# Changing a minibinder against a Zoogloea tetratricopeptide repeat protein

The target is a tetratricopeptide repeat protein from Zoogloea sp.

Target sequence: LSLSLDNLGQVAWARGALDEAETAYRESLDLRRQLAASGPDLPGAQDDLGYSLILLGLVEALRGELGLLREAETVLGALVRRFPDNPGYRAHWEQSKAALSAANDGPPAAGTSPA

Starting binder sequence: SDEETERRIVEKVFELRRIRANGGDVEAMNEVLAQKYRDQIEFIDGNPNDSPEERRIKKIKALQYLNPFDLDVRASKRPDVQRLFEELMRVVSS

Predicted structure:
């Protein structure tokens, strides 16, 4: 169900329907939070949670909200530390870091006068 | 145009889904991924008139077009696809 919701959200995103994408991604995230809470020994569930956090986090980043992307980086960073040789976990972690970089303020703002 | 470049990215997202639904031919997926990453880089960097905010929005949109199955195929050890992914991440982080 969560994968189908992620696919639905990505289709909606690709068509510019951000409200539909957000609805699907939030439902997927809720399900993945429930699965992740069922046991700390489920690294696949943590990876899925991190991915769902990235998808919804990118929608929220368009509104300047970074909390979900920071949570994704925390979850995926912990997963990479536990499984440093897993290229999929590392790729998701790098995606979360790139998302935070893209979503944050750019280089130091020219409007904050250094002089 | 930005609209045309984004349309090409979206078409490749759908093509990747079709390939996965039809048996997941890894070589075919890698070819589409290479093309998609090039289009994503062009989408971010291809318009010199973009404001910093317009470029920021493009980075966020381009990142949405990554998904777990794209990254699973990247682990297939095809160096040209890995290099394009790394370049995309560098562009997004710049």
């Amino acid at each position: 169900l969560s994968l189908s919701l992620d696919n639905l959200g990505q289709v909606a995103w690709a068509r510019g329907a951000l409200d539909e994408a957000e609805t699907a991604y939030r439902e997927s995230l809720d399900l993945r939070r429930q699965l992740a809470a069922s046991g700390p020994d489920l690294p696949g569930a943590q990876d899925d949670l991190g991915y769902s956090l990235i998808l919804l986090g990118l929608v929220e980043a368009l509104r300047g909200e970074l909390g979900l992307l920071r949570e994704a980086e925390t979850v995926l960073g912990a997963l990479v530390r536990r499984f440093p040789d897993n290229p999929g976990y590392r790729a998701h972690w790098e995606q979360s870091k790139a998302a935070l970089s893209a979503a944050n303020d750019g280089p130091p703002a020219a409007g904050t006068s250094p002089a | 145009s930005d609209e045309e470049t984004e349309r090409r990215i979206v078409e490749k997202v759908f093509e990747l889904r079709r390939i996965r639904a039809n048996g997941g031919d890894v070589e075919a997926m890698n070819e589409v991924l290479a093309q998609k990453y090039r289009d994503q880089i062009e989408f971010i960097d291809g318009n010199p008139n973009d404001s910093p905010e317009e470029r920021r929005i493009k980075k966020i949109k381009a990142l949405q077009y990554l998904n777990p199955f794209d990254l699973d195929v990247r682990a297939s050890k095809r160096p040209d696809v890995q290099r394009l992914f790394e370049e995309l991440m560098r562009v997004v982080s710049s």

All structures and effects on binding here are computed estimates, untested by experiment.

## Arginine 56 to glutamate, arginine 74 to lysine, serine 93 to alanine

Is the binder expected to keep, gain or lose binding with these three changes?

It is predicted to lose a great deal. Binder Arg56, in helix 3, hydrogen-bonds to the backbone of target Ala61 and Ala103, while the other two positions contribute little contact. Glutamate cannot donate such bonds, making it the likeliest cause, but the changes come together and the variant has no reliable pose to inspect.

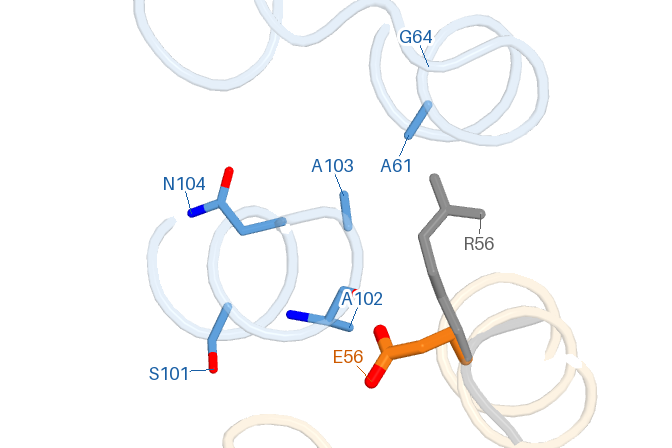
Arginine 56 to glutamate, overlaid on the earlier pose near target Ala61 and Ala103, with the old side chain gray, the new one orange and target residues blue. These views use one predicted model apiece and draw its polar contacts as dashes; the discussion ignores those that don't recur across predictions.

## Serine 93 to lysine

Would serine 93 to lysine bind more tightly or more loosely than the best design so far, still the starting one?

Neither; predicted binding is about the same. In the binder's helix 5, serine only grazes target Ala98 and Ser101. Lysine rests against Ala98 and forms a salt bridge with target Glu94, perhaps too exposed to water to add much. The change is not kept.

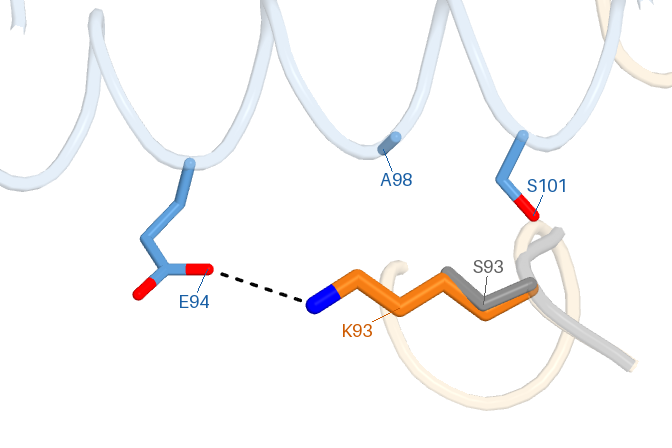
Serine 93 to lysine, with target Glu94, Ala98 and Ser101.

## Asparagine 67 to serine

Is binding gained or reduced with asparagine 67 to serine?

Neither, by prediction, and the change is set aside. At the end of binder helix 3, asparagine brushes target Gln10 and Tyr51, and serine brushes only Tyr51. The amide apparently offers little to lose.

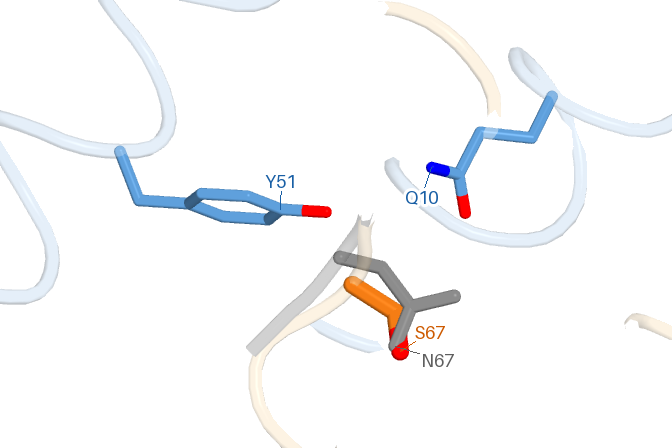
Asparagine 67 to serine, with target Gln10 and Tyr51.

## Aspartate 50 to serine, glutamine 64 to glutamate, serine 93 to lysine

Relative to the best design so far, is this variant a tighter or a looser binder?

Far looser in the prediction, with no dependable pose. Binder Gln64, in helix 3, lies against target Trp13, Tyr25 and Leu58 and hydrogen-bonds to Tyr25. A charge among those aromatic and greasy groups is plausibly costly. The binder's Asp50 is a loop residue without lasting contact and its Lys93 is harmless alone, so suspicion falls on position 64, without proof.

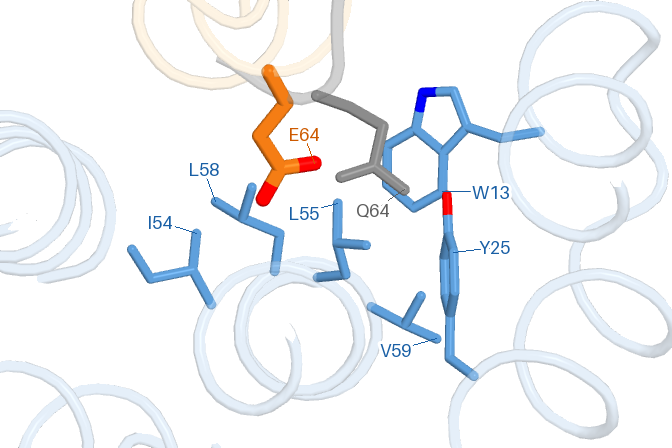
Glutamine 64 to glutamate, overlaid on the earlier pose near target Trp13, Tyr25 and Leu58.

## Aspartate 39 to leucine, serine 93 to lysine

Is the binder worse after aspartate 39 to leucine and serine 93 to lysine?

No, it is expected to bind about the same. Position 39, in binder helix 2, makes no lasting contact either way. Binder Lys93 again pairs with target Glu94, but also nears the like charge of target Lys97, which may offset the attraction. Neither change is kept.

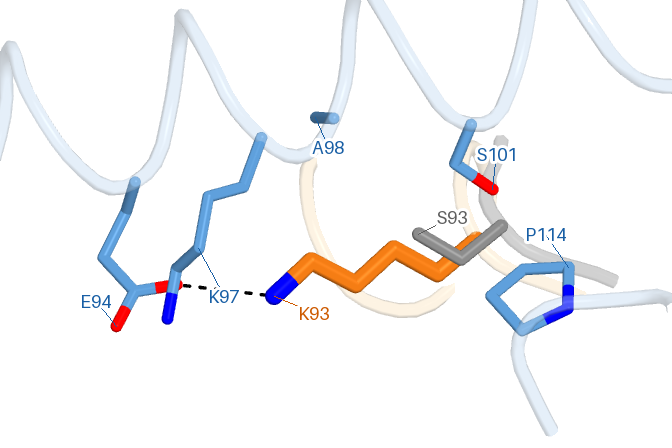
Serine 93 to lysine, with target Glu94, Lys97 and Ala98.

## Isoleucine 57 to aspartate

What happens to binding if isoleucine 57 becomes aspartate?

Predicted binding stays put. In binder helix 3, isoleucine hardly reaches target Leu62, while aspartate settles against it. Tolerating a charge beside a leucine suggests that this position lies at the wet rim of the interface. Isoleucine stays.

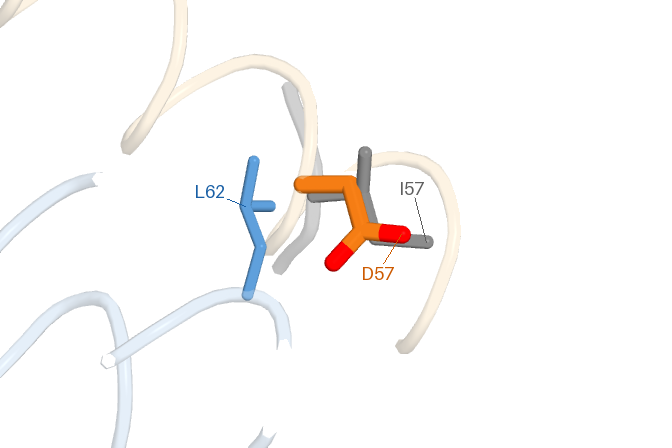
Isoleucine 57 to aspartate, with target Leu62.

## Glutamine 64 to tryptophan, tyrosine 65 to methionine

Are glutamine 64 to tryptophan and tyrosine 65 to methionine likely to keep, gain or lose binding?

They are predicted to lose binding. The binder's new tryptophan spreads farther, reaching target Gly9, Gln10, Ala21 and Val59, and hydrogen-bonds to the backbone of target Leu55 instead of to Tyr25. Next door, binder Tyr65 covers target Trp13 and Ala14, whereas methionine just skims Trp13. Either change could be responsible, and wider contact does not guarantee a better fit.

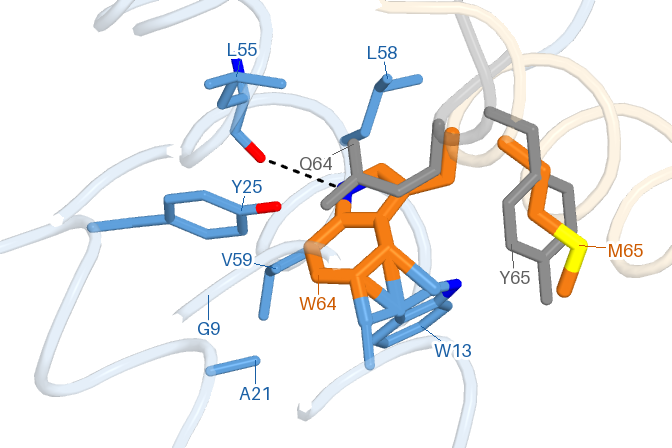
Glutamine 64 to tryptophan and tyrosine 65 to methionine, with target Trp13, Tyr25 and Leu58.

## Glutamine 64 to leucine

Does glutamine 64 to leucine bind more tightly or more loosely than the best design so far?

Much more loosely, as modeled, and no convincing pose emerges. Leucine might seem suited to target Trp13 and Leu58, but it branches earlier than glutamine and cannot hydrogen-bond through its side chain. This lone change suggests that the site needs glutamine's shape or polar tip as well as nonpolar contact.

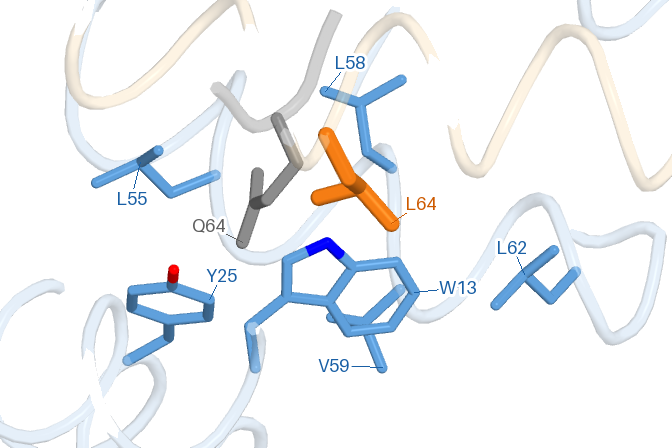
Glutamine 64 to leucine, with target Trp13, Tyr25 and Leu58.

## Leucine 71 to methionine

Does leucine 71 to methionine raise or reduce binding?

Neither; the estimate is essentially unchanged. From binder helix 4, both side chains lean on target Ala91 and His92, so the patch seems to accept either medium-sized hydrophobic residue. Leucine stays.

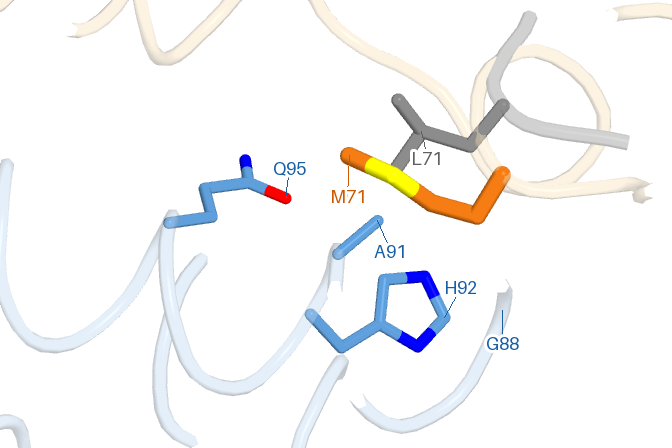
Leucine 71 to methionine, with target Ala91 and His92.

## Lysine 61 to isoleucine, glutamine 64 to alanine, alanine 75 to glycine

Do these changes make a tighter or a looser binder than the best design so far?

Looser, by prediction. Binder Ile61 sits more fully on target Trp13 than lysine does, but binder Ala64 gives up target Tyr25 and Leu58, keeping Trp13 and adding a backbone hydrogen bond to Gln10. Glycine loses a faint touch on target Pro87 and may loosen binder helix 4. The emptied space at position 64 is a plausible cause, though it is not isolated.

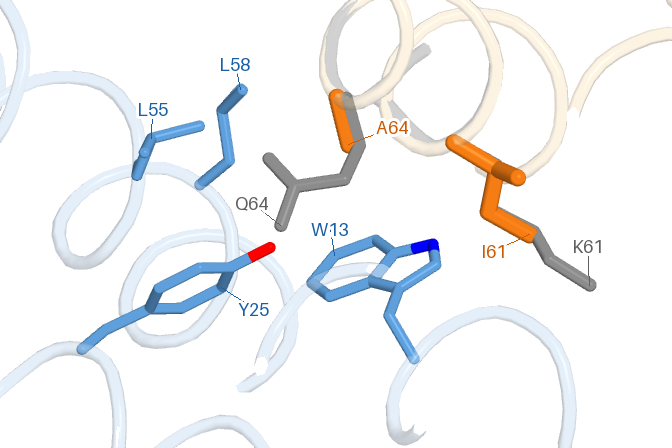
Glutamine 64 to alanine and lysine 61 to isoleucine, with target Trp13, Tyr25 and Leu58.

## Proline 68 to glutamate, methionine 89 to tyrosine

Is binding worse after proline 68 to glutamate and methionine 89 to tyrosine?

No, it is modeled as about the same. In a binder loop, glutamate gives up proline's snug contact with target Tyr51. In helix 5, tyrosine improves on methionine's glancing contact with target Ala98 and hydrogen-bonds to the backbone of target Glu94, while binder Val92 leaves Ala98. Gains and losses may cancel, and neither change is kept.

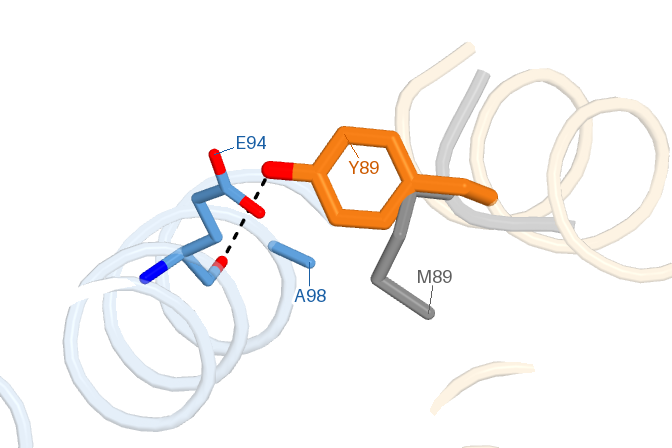
Methionine 89 to tyrosine, with target Glu94 and Ala98.

## Lysine 59 to leucine

What does lysine 59 to leucine do to binding?

Predicted binding decreases, and the pose becomes uncertain. Binder Lys59, in helix 3, lies on target Ala102, and in several earlier variants it also forms a salt bridge with target Asp105. Leucine has neither the reach nor the charge for that pairing, which may explain the loss.

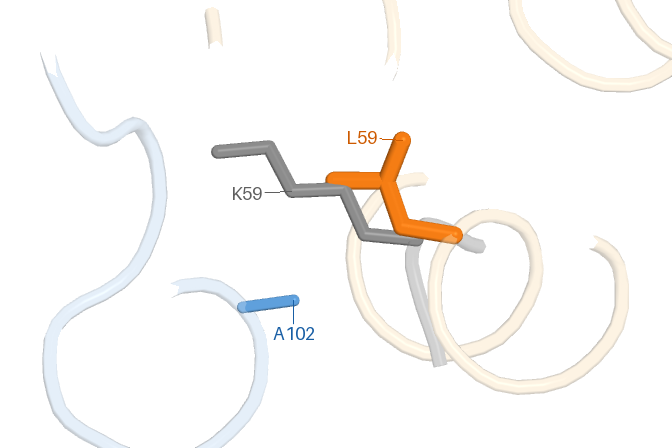
Lysine 59 to leucine, with target Ala102.

## Lysine 36 to methionine, glutamine 40 to leucine

Should lysine 36 to methionine and glutamine 40 to leucine keep, gain or lose binding?

They are predicted to gain a great deal, and this becomes the best design so far. Both sit in binder helix 2, without lasting target contact before or after. Elsewhere, binder Phe14 gains target Ala14 and binder Lys59 pairs with target Asp105, while hydrogen bonds to target Gln10 and Tyr25 disappear. These shifts do not explain so large a gain. The hydrophobic replacements may steady the binder's fold, though neither is tried alone.

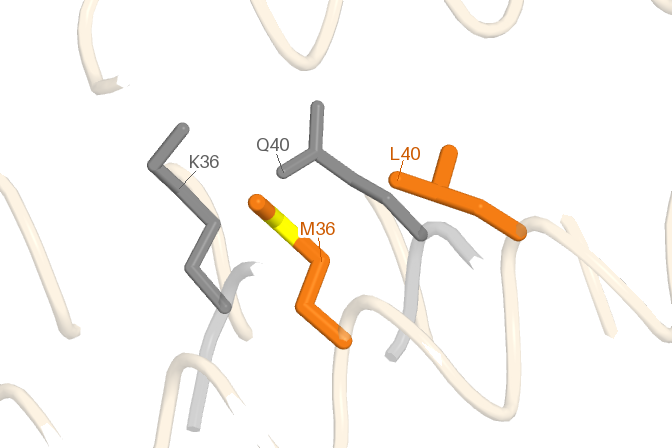
Lysine 36 to methionine and glutamine 40 to leucine, with no target residue near enough to draw.

## Valine 92 to leucine

Will valine 92 to leucine hold the target more tightly or more loosely than the best design so far?

Neither; it is expected to bind about as well. In binder helix 5, valine nestles against target Ala98 and Ala102, whereas leucine only skirts Ser101 and Ala102. That packing seems dispensable, but valine stays.

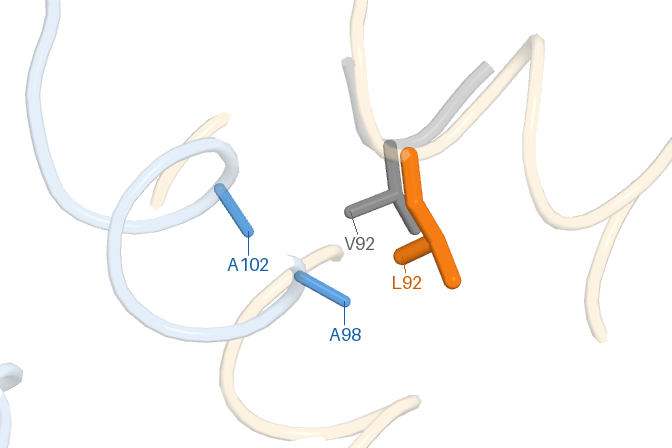
Valine 92 to leucine, with target Ala98 and Ala102.

## Phenylalanine 14 to alanine, lysine 59 to arginine, lysine 61 to isoleucine

Is binding gained or reduced with this combination?

Greatly reduced, by prediction. In helix 1, binder Phe14 covers target Val11, Ala14 and Arg15, and alanine reaches none of them. Binder Arg59 keeps the salt bridge to target Asp105 but leaves Ala102, and binder Ile61 stays on target Trp13, adding a backbone hydrogen bond. The missing ring is a likely contributor, though the changes cannot be separated.

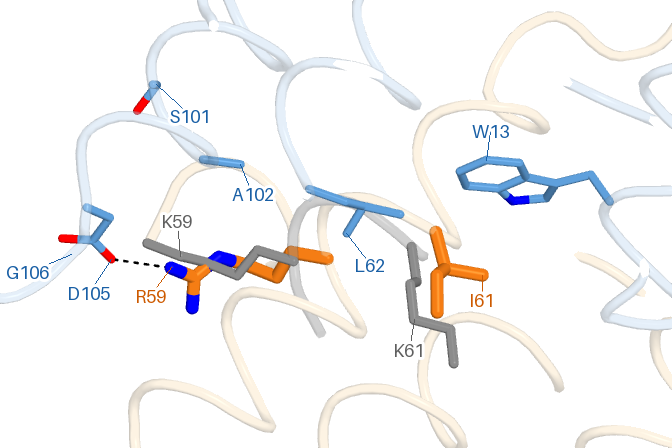
Lysine 59 to arginine and lysine 61 to isoleucine, with target Trp13, Ala102 and Asp105.

## Asparagine 67 to alanine

Compared with the best design so far, is asparagine 67 to alanine tighter or looser?

Tighter in the prediction, so it is carried forward. Asparagine now hovers loosely by target Tyr51, Ile54, Leu55, Leu58 and Gln95. With alanine, the binder's backbone hydrogen-bonds to Tyr51, and binder Leu71 and Arg74 settle on target Ala91 and Glu94. A small nonpolar residue that favors helices may seat better in this mostly greasy spot, an advantage that polar serine does not show in the starting design.

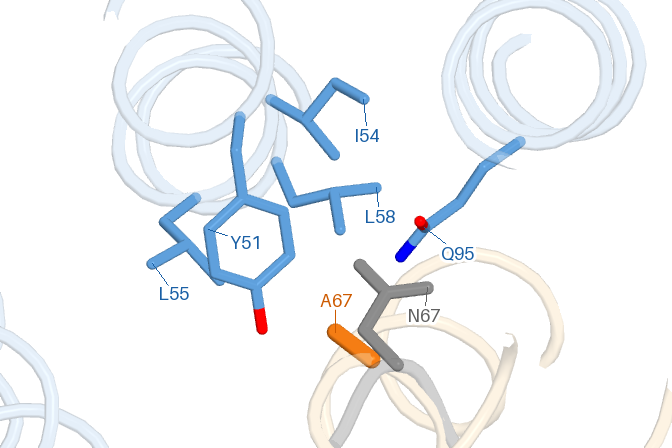
Asparagine 67 to alanine, with target Tyr51, Leu55 and Leu58.

## Lysine 59 to phenylalanine, lysine 61 to serine

Do lysine 59 to phenylalanine and lysine 61 to serine leave a worse binder?

Yes, it is predicted to bind far worse. Phenylalanine keeps the contact with target Ala102, but serine largely lets go of target Trp13, and binder Leu71 loses target Ala91 and His92. Removing both long, positive side chains may shift how the binder sits, though their separate effects are unknown.

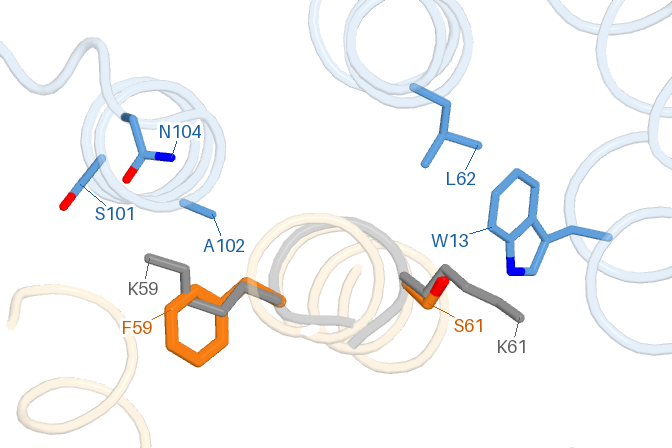
Lysine 59 to phenylalanine and lysine 61 to serine, with target Trp13 and Ala102.

## Tyrosine 37 to leucine, proline 79 to glutamate, serine 93 to lysine

What happens to binding when these three changes are introduced?

Predicted binding increases, and all three join the best design so far. Binder positions 37, in helix 2, and 79, in helix 5, have no lasting target contact either way. Binder Lys93, like serine, merely grazes target Ser101. The contacts do not explain the gain, which may arise within the binder's fold.

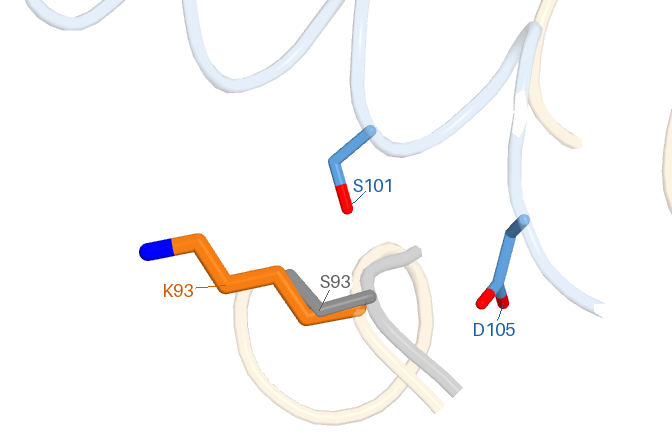
Serine 93 to lysine, with target Ser101 and Asp105.

## Arginine 56 to leucine, lysine 59 to valine, aspartate 70 to serine

Is this variant expected to keep, gain or lose binding?

It is expected to lose heavily. Binder Leu56 and Val59 still touch target Ala102, but the hydrogen bonds to the backbone of target Ala61 and Ala103 and the salt bridge to Asp105 are gone. In helix 4, binder Ser70 keeps aspartate's contact with target Gln95 and adds a hydrogen bond. The lost polar anchors probably outweigh that gain, although no change is isolated.

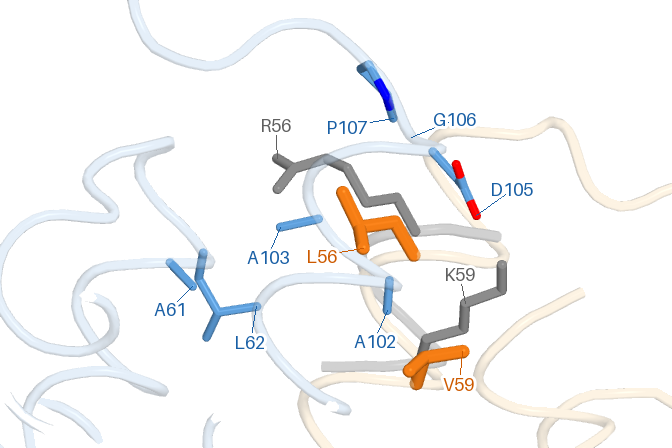
Arginine 56 to leucine and lysine 59 to valine, with target Ala61, Ala102, Ala103 and Asp105.

## What does this target want from a binder?

The best design overall carries lysine 36 to methionine, tyrosine 37 to leucine, glutamine 40 to leucine, asparagine 67 to alanine, proline 79 to glutamate and serine 93 to lysine. It has a confidently modeled interface and is predicted to bind far better than the starting design.

Final binder sequence: SDEETERRIVEKVFELRRIRANGGDVEAMNEVLAQMLRDLIEFIDGNPNDSPEERRIKKIKALQYLAPFDLDVRASKREDVQRLFEELMRVVKS

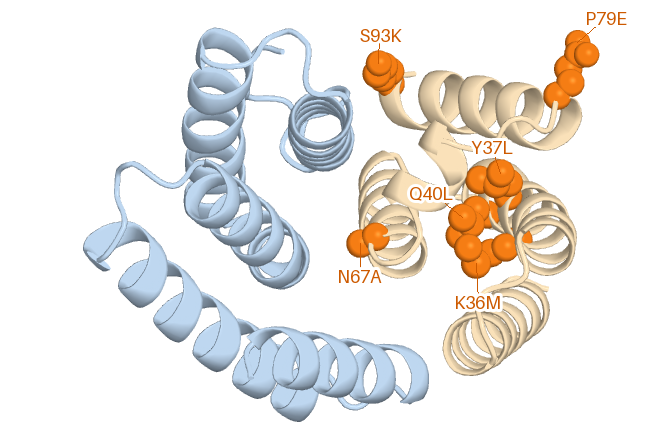
The final complex, with the target pale blue, the binder pale orange and the changed side chains as orange spheres.

The predictions favor an interface carried by binder helix 3. Its hydrophobic Ile60 and Leu63, never varied here, cover target Leu58 and nearby alanines. Its Gln64 fits between target Trp13 and Leu58 and hydrogen-bonds to the backbone of Leu55, while binder Lys61 and Tyr65 also rest on Trp13. Binder position 67 does best with small, nonpolar alanine. Long, positive side chains suit binder positions 56 and 59, with Arg56 reaching the target backbone at Ala61 and Ala103 and Lys59 reaching target Asp105.

On the flanks, the models favor keeping binder Phe14 over target Val11 and Ala14, and a medium hydrophobic residue at binder position 71 against target Ala91 and His92. Away from the interface, they favor hydrophobic residues in binder helix 2, notably Met36 and Leu40 together.

They argue against replacing binder Gln64 or Lys59 and, less directly, Arg56, Lys61 or Phe14, since every variant that does so fares worse. Extra contacts at the rim, such as a salt bridge to target Glu94, bring no predicted benefit on their own.